# Tuning a minibinder against the xylose operon regulatory protein

The starting design is a helical minibinder of 94 residues, set against the xylose operon regulatory protein of Grimontia marina. Its third helix supplies most of the interface, mixing acidic and hydrophobic side chains, while helices 1 and 2 add a few contacts.

Target sequence, possibly a single domain: MGRLPFIRENFKKGIKVQQVVDSTGYSRTLIERRYKEAMGYSIHKALHDAKLEYAQKLLISTNLSVGEIAKLSGYSSEEYLYRIFRTEVNMTPIDYREKGV

Starting binder: SAEKLAKKVIKILEKAIDEAREGGSLEFSIPELEKIYDKGQKLLEMAKEKYKEEFKGDPEKAKEARERIKKLFSEVEDLLDELMFVVEKKEAAQ

Here is the predicted structure of the unmutated complex.
Amino acid sequence: MGRLPFIRENFKKGIKVQQVVDSTGYSRTLIERRYKEAMGYSIHKALHDAKLEYAQKLLISTNLSVGEIAKLSGYSSEEYLYRIFRTEVNMTPIDYREKGV
Amino acid sequence: SAEKLAKKVIKILEKAIDEAREGGSLEFSIPELEKIYDKGQKLLEMAKEKYKEEFKGDPEKAKEARERIKKLFSEVEDLLDELMFVVEKKEAAQ
């Protein structure tokens, strides 16, 4: 539990909540509670924001394909990354890349 | 089969997310979603072991079966992560 602040950096590398939970030996419920107590926001928000932030950074700073970015950011597919951009950013990943230039 | 169950769970979770985002009632609580996560992980591991044994004479078939089920469960995990975020966001807003 002492490395809770560094968990967000692992989410930026595509590591999922369950992988973090498995590494600790504690229940998911306990980790979720302790994370929120320590950080002031939930581990689910941390995961959601970190994956999206990393995908956005890669779209701006690289020429990687959307499919490669989805994989590196920990999304299951290119199609799912499009879903997340539609619902959370209100534009496509390609549009985001072009606008951020 | 584990593949049919994963595909069914995907559809259930997609509907639950859409309803939650559209202002509908929350079908699942966070503890319920955590249990689905735990069950999914156990089922994935059991399916991988079953395919390893079922196809031990054909390692390429075993690999293909494991990759197919892993991809389906990765999609389930994405949807569970999304739904947990949506549910918690709505609870915080209330």

All structures and outcomes here are computed predictions, not laboratory measurements. Each step makes one or more replacements in the parent sequence, meaning the best design so far.

Step 1. What does D78K do in helix 3? Result: It is predicted to be severely damaging. The binder's Asp78 forms salt bridges with target Lys16 and Lys51 and hydrogen bonds with Ser76 and Tyr80. The variant has no reliable modelled pose, plausibly because a positive charge now faces two lysines.

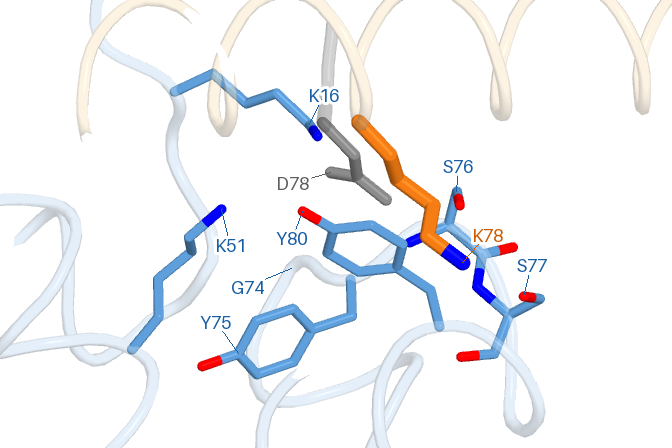
D78K overlaid on the earlier pose near target Lys16, Lys51 and Ser76, with the old side chain gray, the new one orange and target residues blue. In every panel, a dashed line is a polar contact in that particular model; the text counts only contacts that most of the models share.

Step 2. How do Y37L in helix 2 and E82K and E88S in helix 3 fare? Result: The variant is predicted to bind much more weakly. In the parent sequence, Tyr37 rests against target Gln18 and Arg28, Glu82 engages Tyr80 and Arg83, and Glu88 hydrogen-bonds to Ser42. No dependable pose remains. Reversing the charge beside Arg83 is one suspect among the three changes.

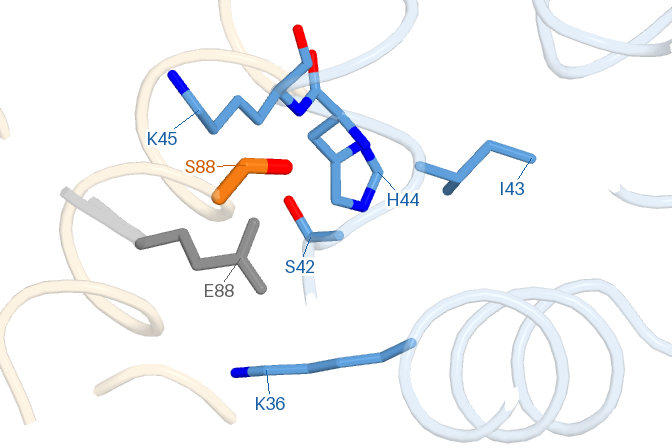
E88S overlaid on the earlier pose near target Ser42, His44 and Lys45.

Step 3. What about R21K, Q41L and L79Q, one in each helix? Result: Together they are predicted to be damaging. Binder Arg21 pairs with target Glu88, Gln41 grazes target Gln18, and Leu79 lies against target Tyr80. The variant's placement is uncertain, so its contacts cannot explain the loss.

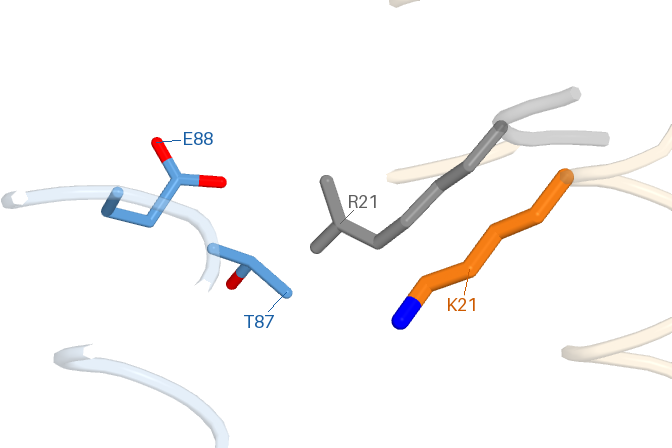
R21K beside target Thr87 and Glu88.

Step 4. What follows from E34D in helix 2 with D78N? Result: Predicted binding weakens. Binder Asn78 keeps the hydrogen bonds to target Ser76 and Tyr80 but forfeits the salt bridges, suggesting that charge matters here. However, the shorter Asp34 also loses a hydrogen bond to target Thr29. The starting design remains the parent sequence.

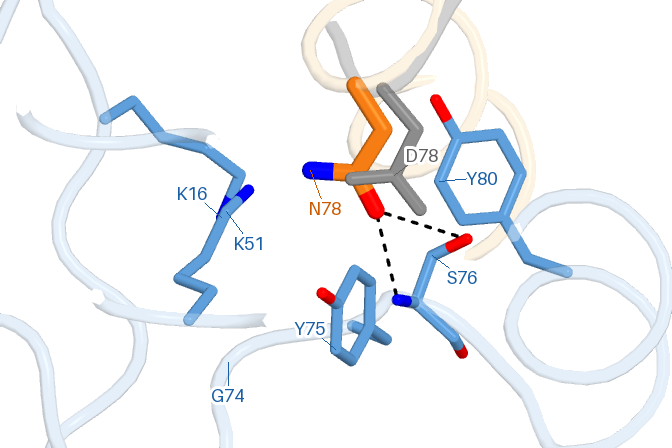
D78N among target Lys16, Lys51, Ser76 and Tyr80.

Step 5. How does the binder respond to Q41V in helix 2 and F85V in helix 3? Result: The pair is predicted to be advantageous and is carried forward. Val41 makes no consistent contact, while Val85 sits against target Lys45 and His48, as phenylalanine did. Binder Glu88 gains contacts with target Lys45 and the Ser42 backbone. A smaller residue at 85 may let the helix settle, although neither replacement is tested alone.

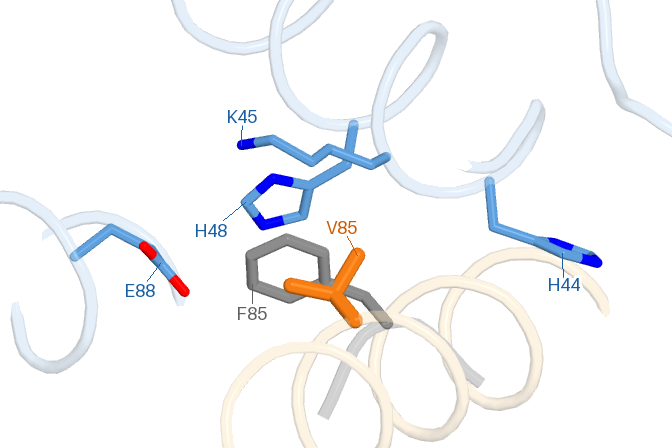
F85V beside target His44, Lys45 and His48.

Step 6. What happens with D78V? Result: Much weaker binding is predicted, and the replacement is dropped. Valine can reproduce neither the aspartate's salt bridges nor its side-chain hydrogen bonds to target Ser76, and no convincing pose emerges. This site appears to need polar, preferably acidic, chemistry.

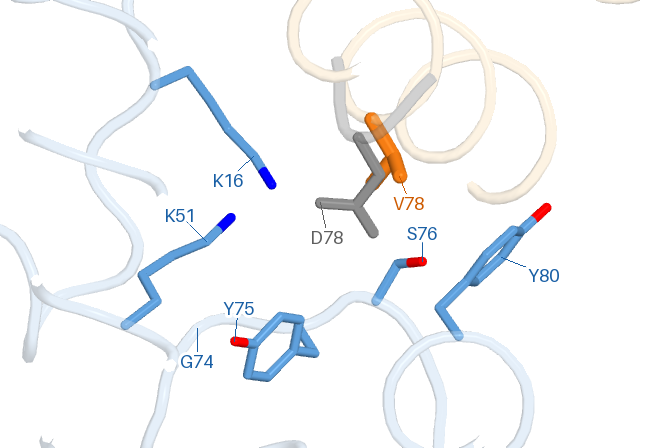
D78V near target Lys16, Lys51 and Ser76.

Step 7. Does K89R, late in helix 3, make a difference? Result: This variant is predicted to bind more tightly and becomes the parent sequence. Both side chains form a salt bridge with target Glu88, but arginine's broad guanidinium group may offer better geometry. Elsewhere, binder Glu77 gains a salt bridge to target Arg28, and Leu79 regains contact with target Tyr80.

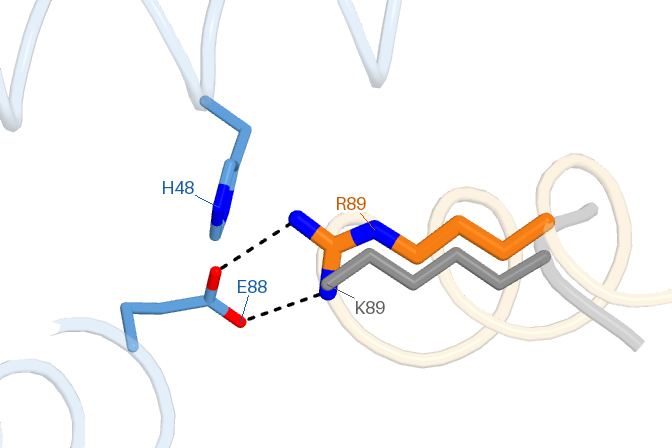
K89R with target His48 and Glu88.

Step 8. What is the effect of E88V, next door on the binder? Result: It is predicted to be strongly damaging. The glutamate touches target Tyr41 and Lys45 and hydrogen-bonds to the side chain and backbone of Ser42. Valine merely brushes Ser42, and binder Leu79 loses its contact with target Tyr80. Reach and hydrogen bonding both seem important at 88.

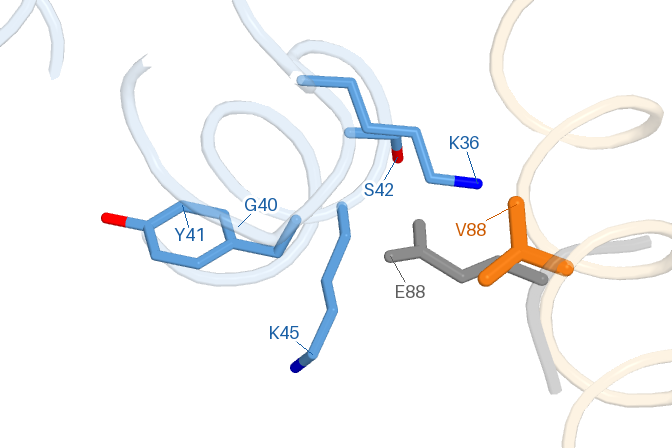
E88V beside target Tyr41, Ser42 and Lys45.

Step 9. How do D18E in helix 1 and E75Q and M84L in helix 3 perform? Result: The trio is predicted to bind more weakly. Glu18 keeps its charge yet loses the salt bridge to target Arg83. Gln75 still skims target Ser76, and Leu84 still meets His44. Binder Glu77 and Leu79 also lose contacts, so the cost may be spread around.

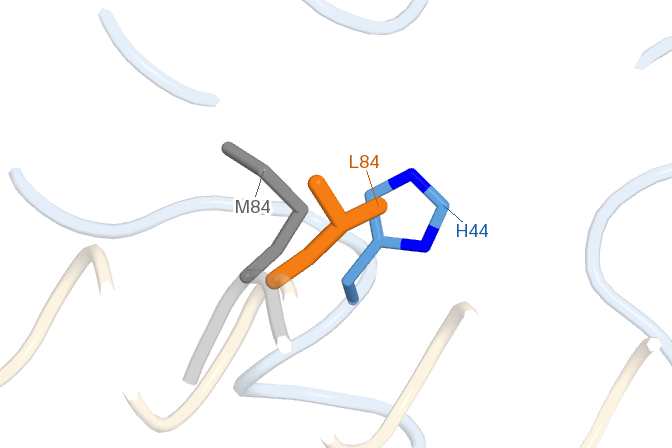
M84L next to target His44.

Step 10. What comes of D18W with the helix 3 replacements K71D and E91Y? Result: The combination is predicted to be damaging. Binder Asp18 and Glu91 form salt bridges with target Arg83 and Lys36, respectively, and Lys71 leans on target Ser77. None of the new residues holds a lasting contact, suggesting that aromatic bulk is no substitute for these charge pairs.

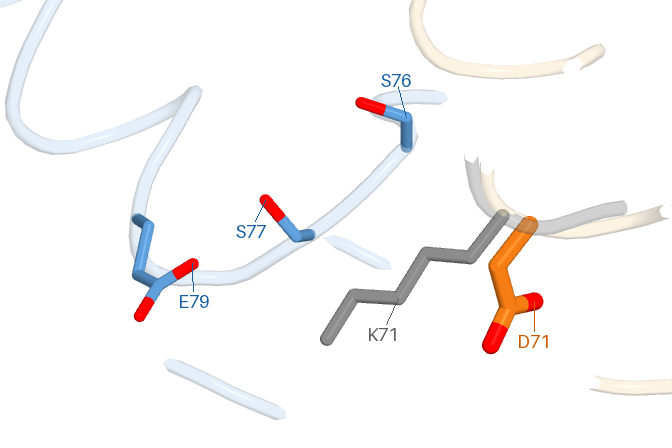
K71D near target Ser76, Ser77 and Glu79.

Step 11. Where do D81S and A92K in helix 3 lead? Result: Predicted affinity falls. Ser81 retains the aspartate's hydrogen bond and packing with target His44, and position 92 has no stable contact either way. Binder Leu79 loses touch with target Tyr80, but the contacts otherwise explain little.

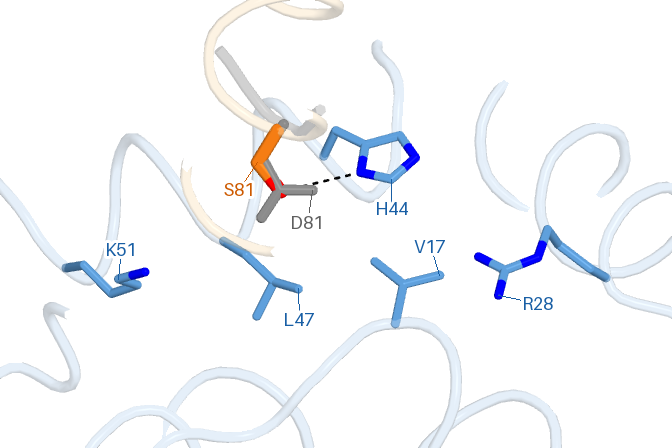
D81S with target His44, Leu47 and Lys51.

Step 12. What if three neighbours in helix 3 change, as E77D, D78I and L79Y? Result: The predicted damage is severe. The original residues engage target Arg28, Lys51, Ser76 and Tyr80, whereas the variant cannot be placed reliably. Given step 6, a hydrophobic residue at 78 could be enough to explain this.

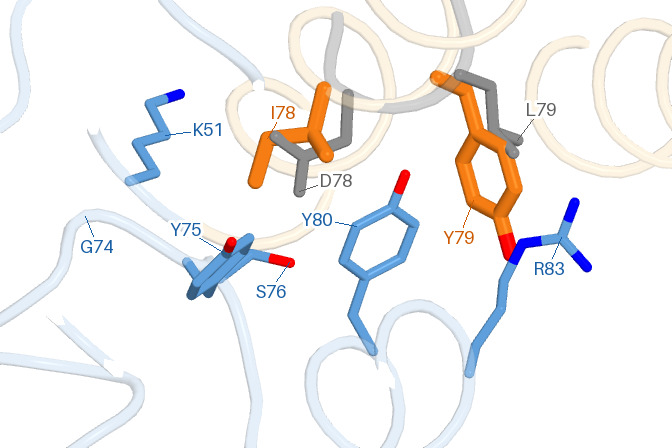
D78I and L79Y near target Lys51, Ser76 and Tyr80.

Step 13. How about E82Y with E88D? Result: The design is predicted to bind more weakly. Binder Tyr82 trades the glutamate's bonds with target Tyr80 and Arg83 for contacts with target His48, Ile84, Thr87 and Glu88. The binder's shorter Asp88 keeps only the hydrogen bond to the side chain of target Ser42. Salt bridges also shift elsewhere, and either replacement could be responsible.

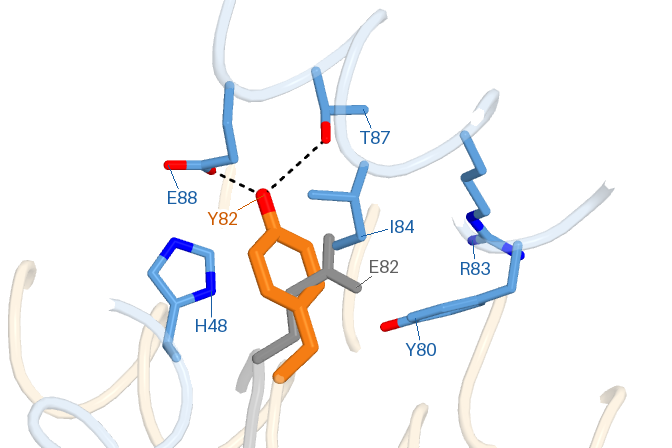
E82Y among target His48, Tyr80, Arg83 and Ile84.

Step 14. What do E14A and R21K in helix 1 do alongside L79V? Result: They are predicted to be highly damaging. The contacts do not show why. Lys21 still engages target Thr87 and Glu88, Val79 still meets target Tyr80, and the Ala14 backbone hydrogen-bonds to target Arg83, which Glu14 only grazed.

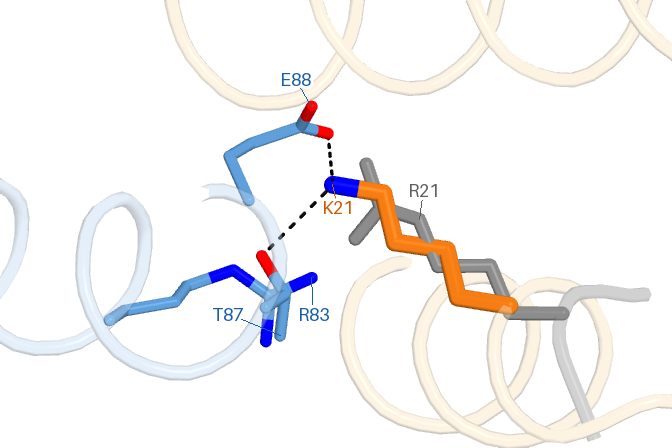
R21K with target Arg83, Thr87 and Glu88.

Step 15. How does E82W fare alone? Result: Weaker binding is predicted, so the step 7 design remains the parent sequence. Tryptophan lies across target Tyr80, Arg83, Ile84 and Thr87 but gives up the glutamate's hydrogen bond and salt bridge. Binder Arg21 also loses its pairing with target Glu88. Extra packing apparently cannot repay those polar interactions.

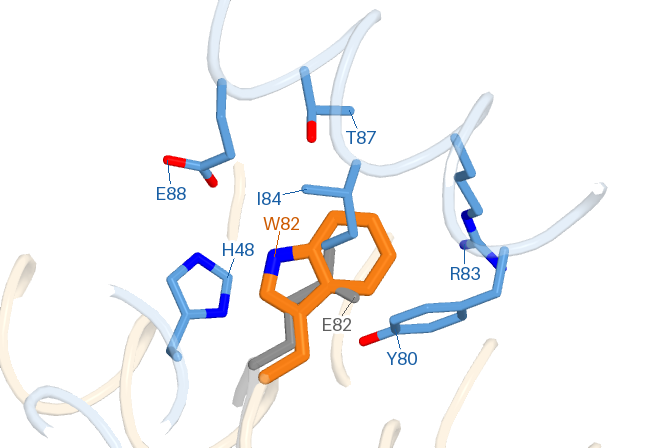
E82W beside target Tyr80, Arg83, Ile84 and Thr87.

Step 16. What happens with E34K in helix 2 plus S74D and D81T in helix 3? Result: The set is predicted to be advantageous and is kept. Asp74 touches target Lys16 as well as Ser76, perhaps helped by its negative charge. Thr81 stays against target His44 without the hydrogen bond, and position 34 still has no regular partner. Binder Val85 gains contact with His44, while binder Glu88 loses target Lys45 and the Ser42 backbone. No single replacement can be credited.

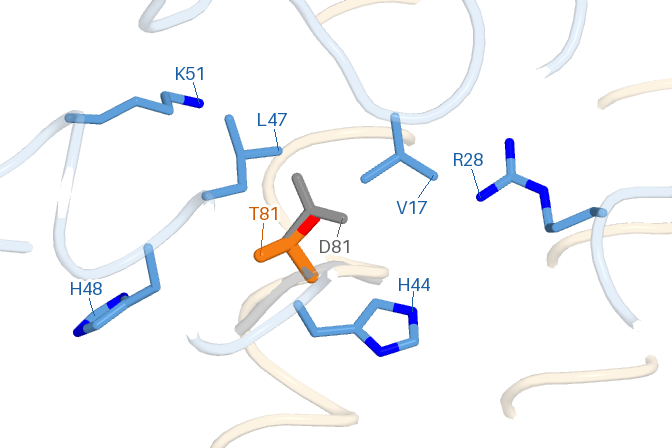
D81T near target His44, Leu47 and His48.

The best design overall comes from step 16 and carries E34K, Q41V, S74D, D81T, F85V and K89R. It is predicted to bind far more tightly than the start, with a confidently modelled interface.

Final binder: SAEKLAKKVIKILEKAIDEAREGGSLEFSIPELKKIYDKGVKLLEMAKEKYKEEFKGDPEKAKEARERIKKLFDEVEDLLTELMVVVERKEAAQ

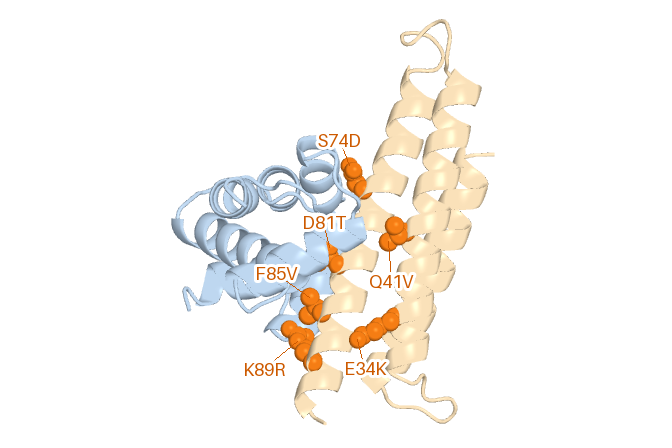
The final complex, with the target pale blue, the binder pale orange and side chains that differ from the start as orange spheres.

What does this target want from a binder? The predictions favor three acidic anchors on helix 3: Asp78 for target Lys51, Ser76 and Tyr80; Glu82 for target Tyr80 and Arg83; and Glu88 for target Ser42. They also prefer arginine over lysine at binder position 89, opposite the target's own Glu88.

Around those anchors, the favored design sets Thr81, Met84 and Val85 against target His44, Leu79 against Tyr80, and Asp74 beside Lys16. Binder Asp18, Arg21 and Glu77 supply salt bridges, and Tyr37 hydrogen-bonds to target Arg28, Glu32 and His44. These choices are less certain because the positions change only in groups.

The predictions argue against a positive or hydrophobic residue at 78, valine at 88, and a large aromatic at 82, even when it touches more of the target.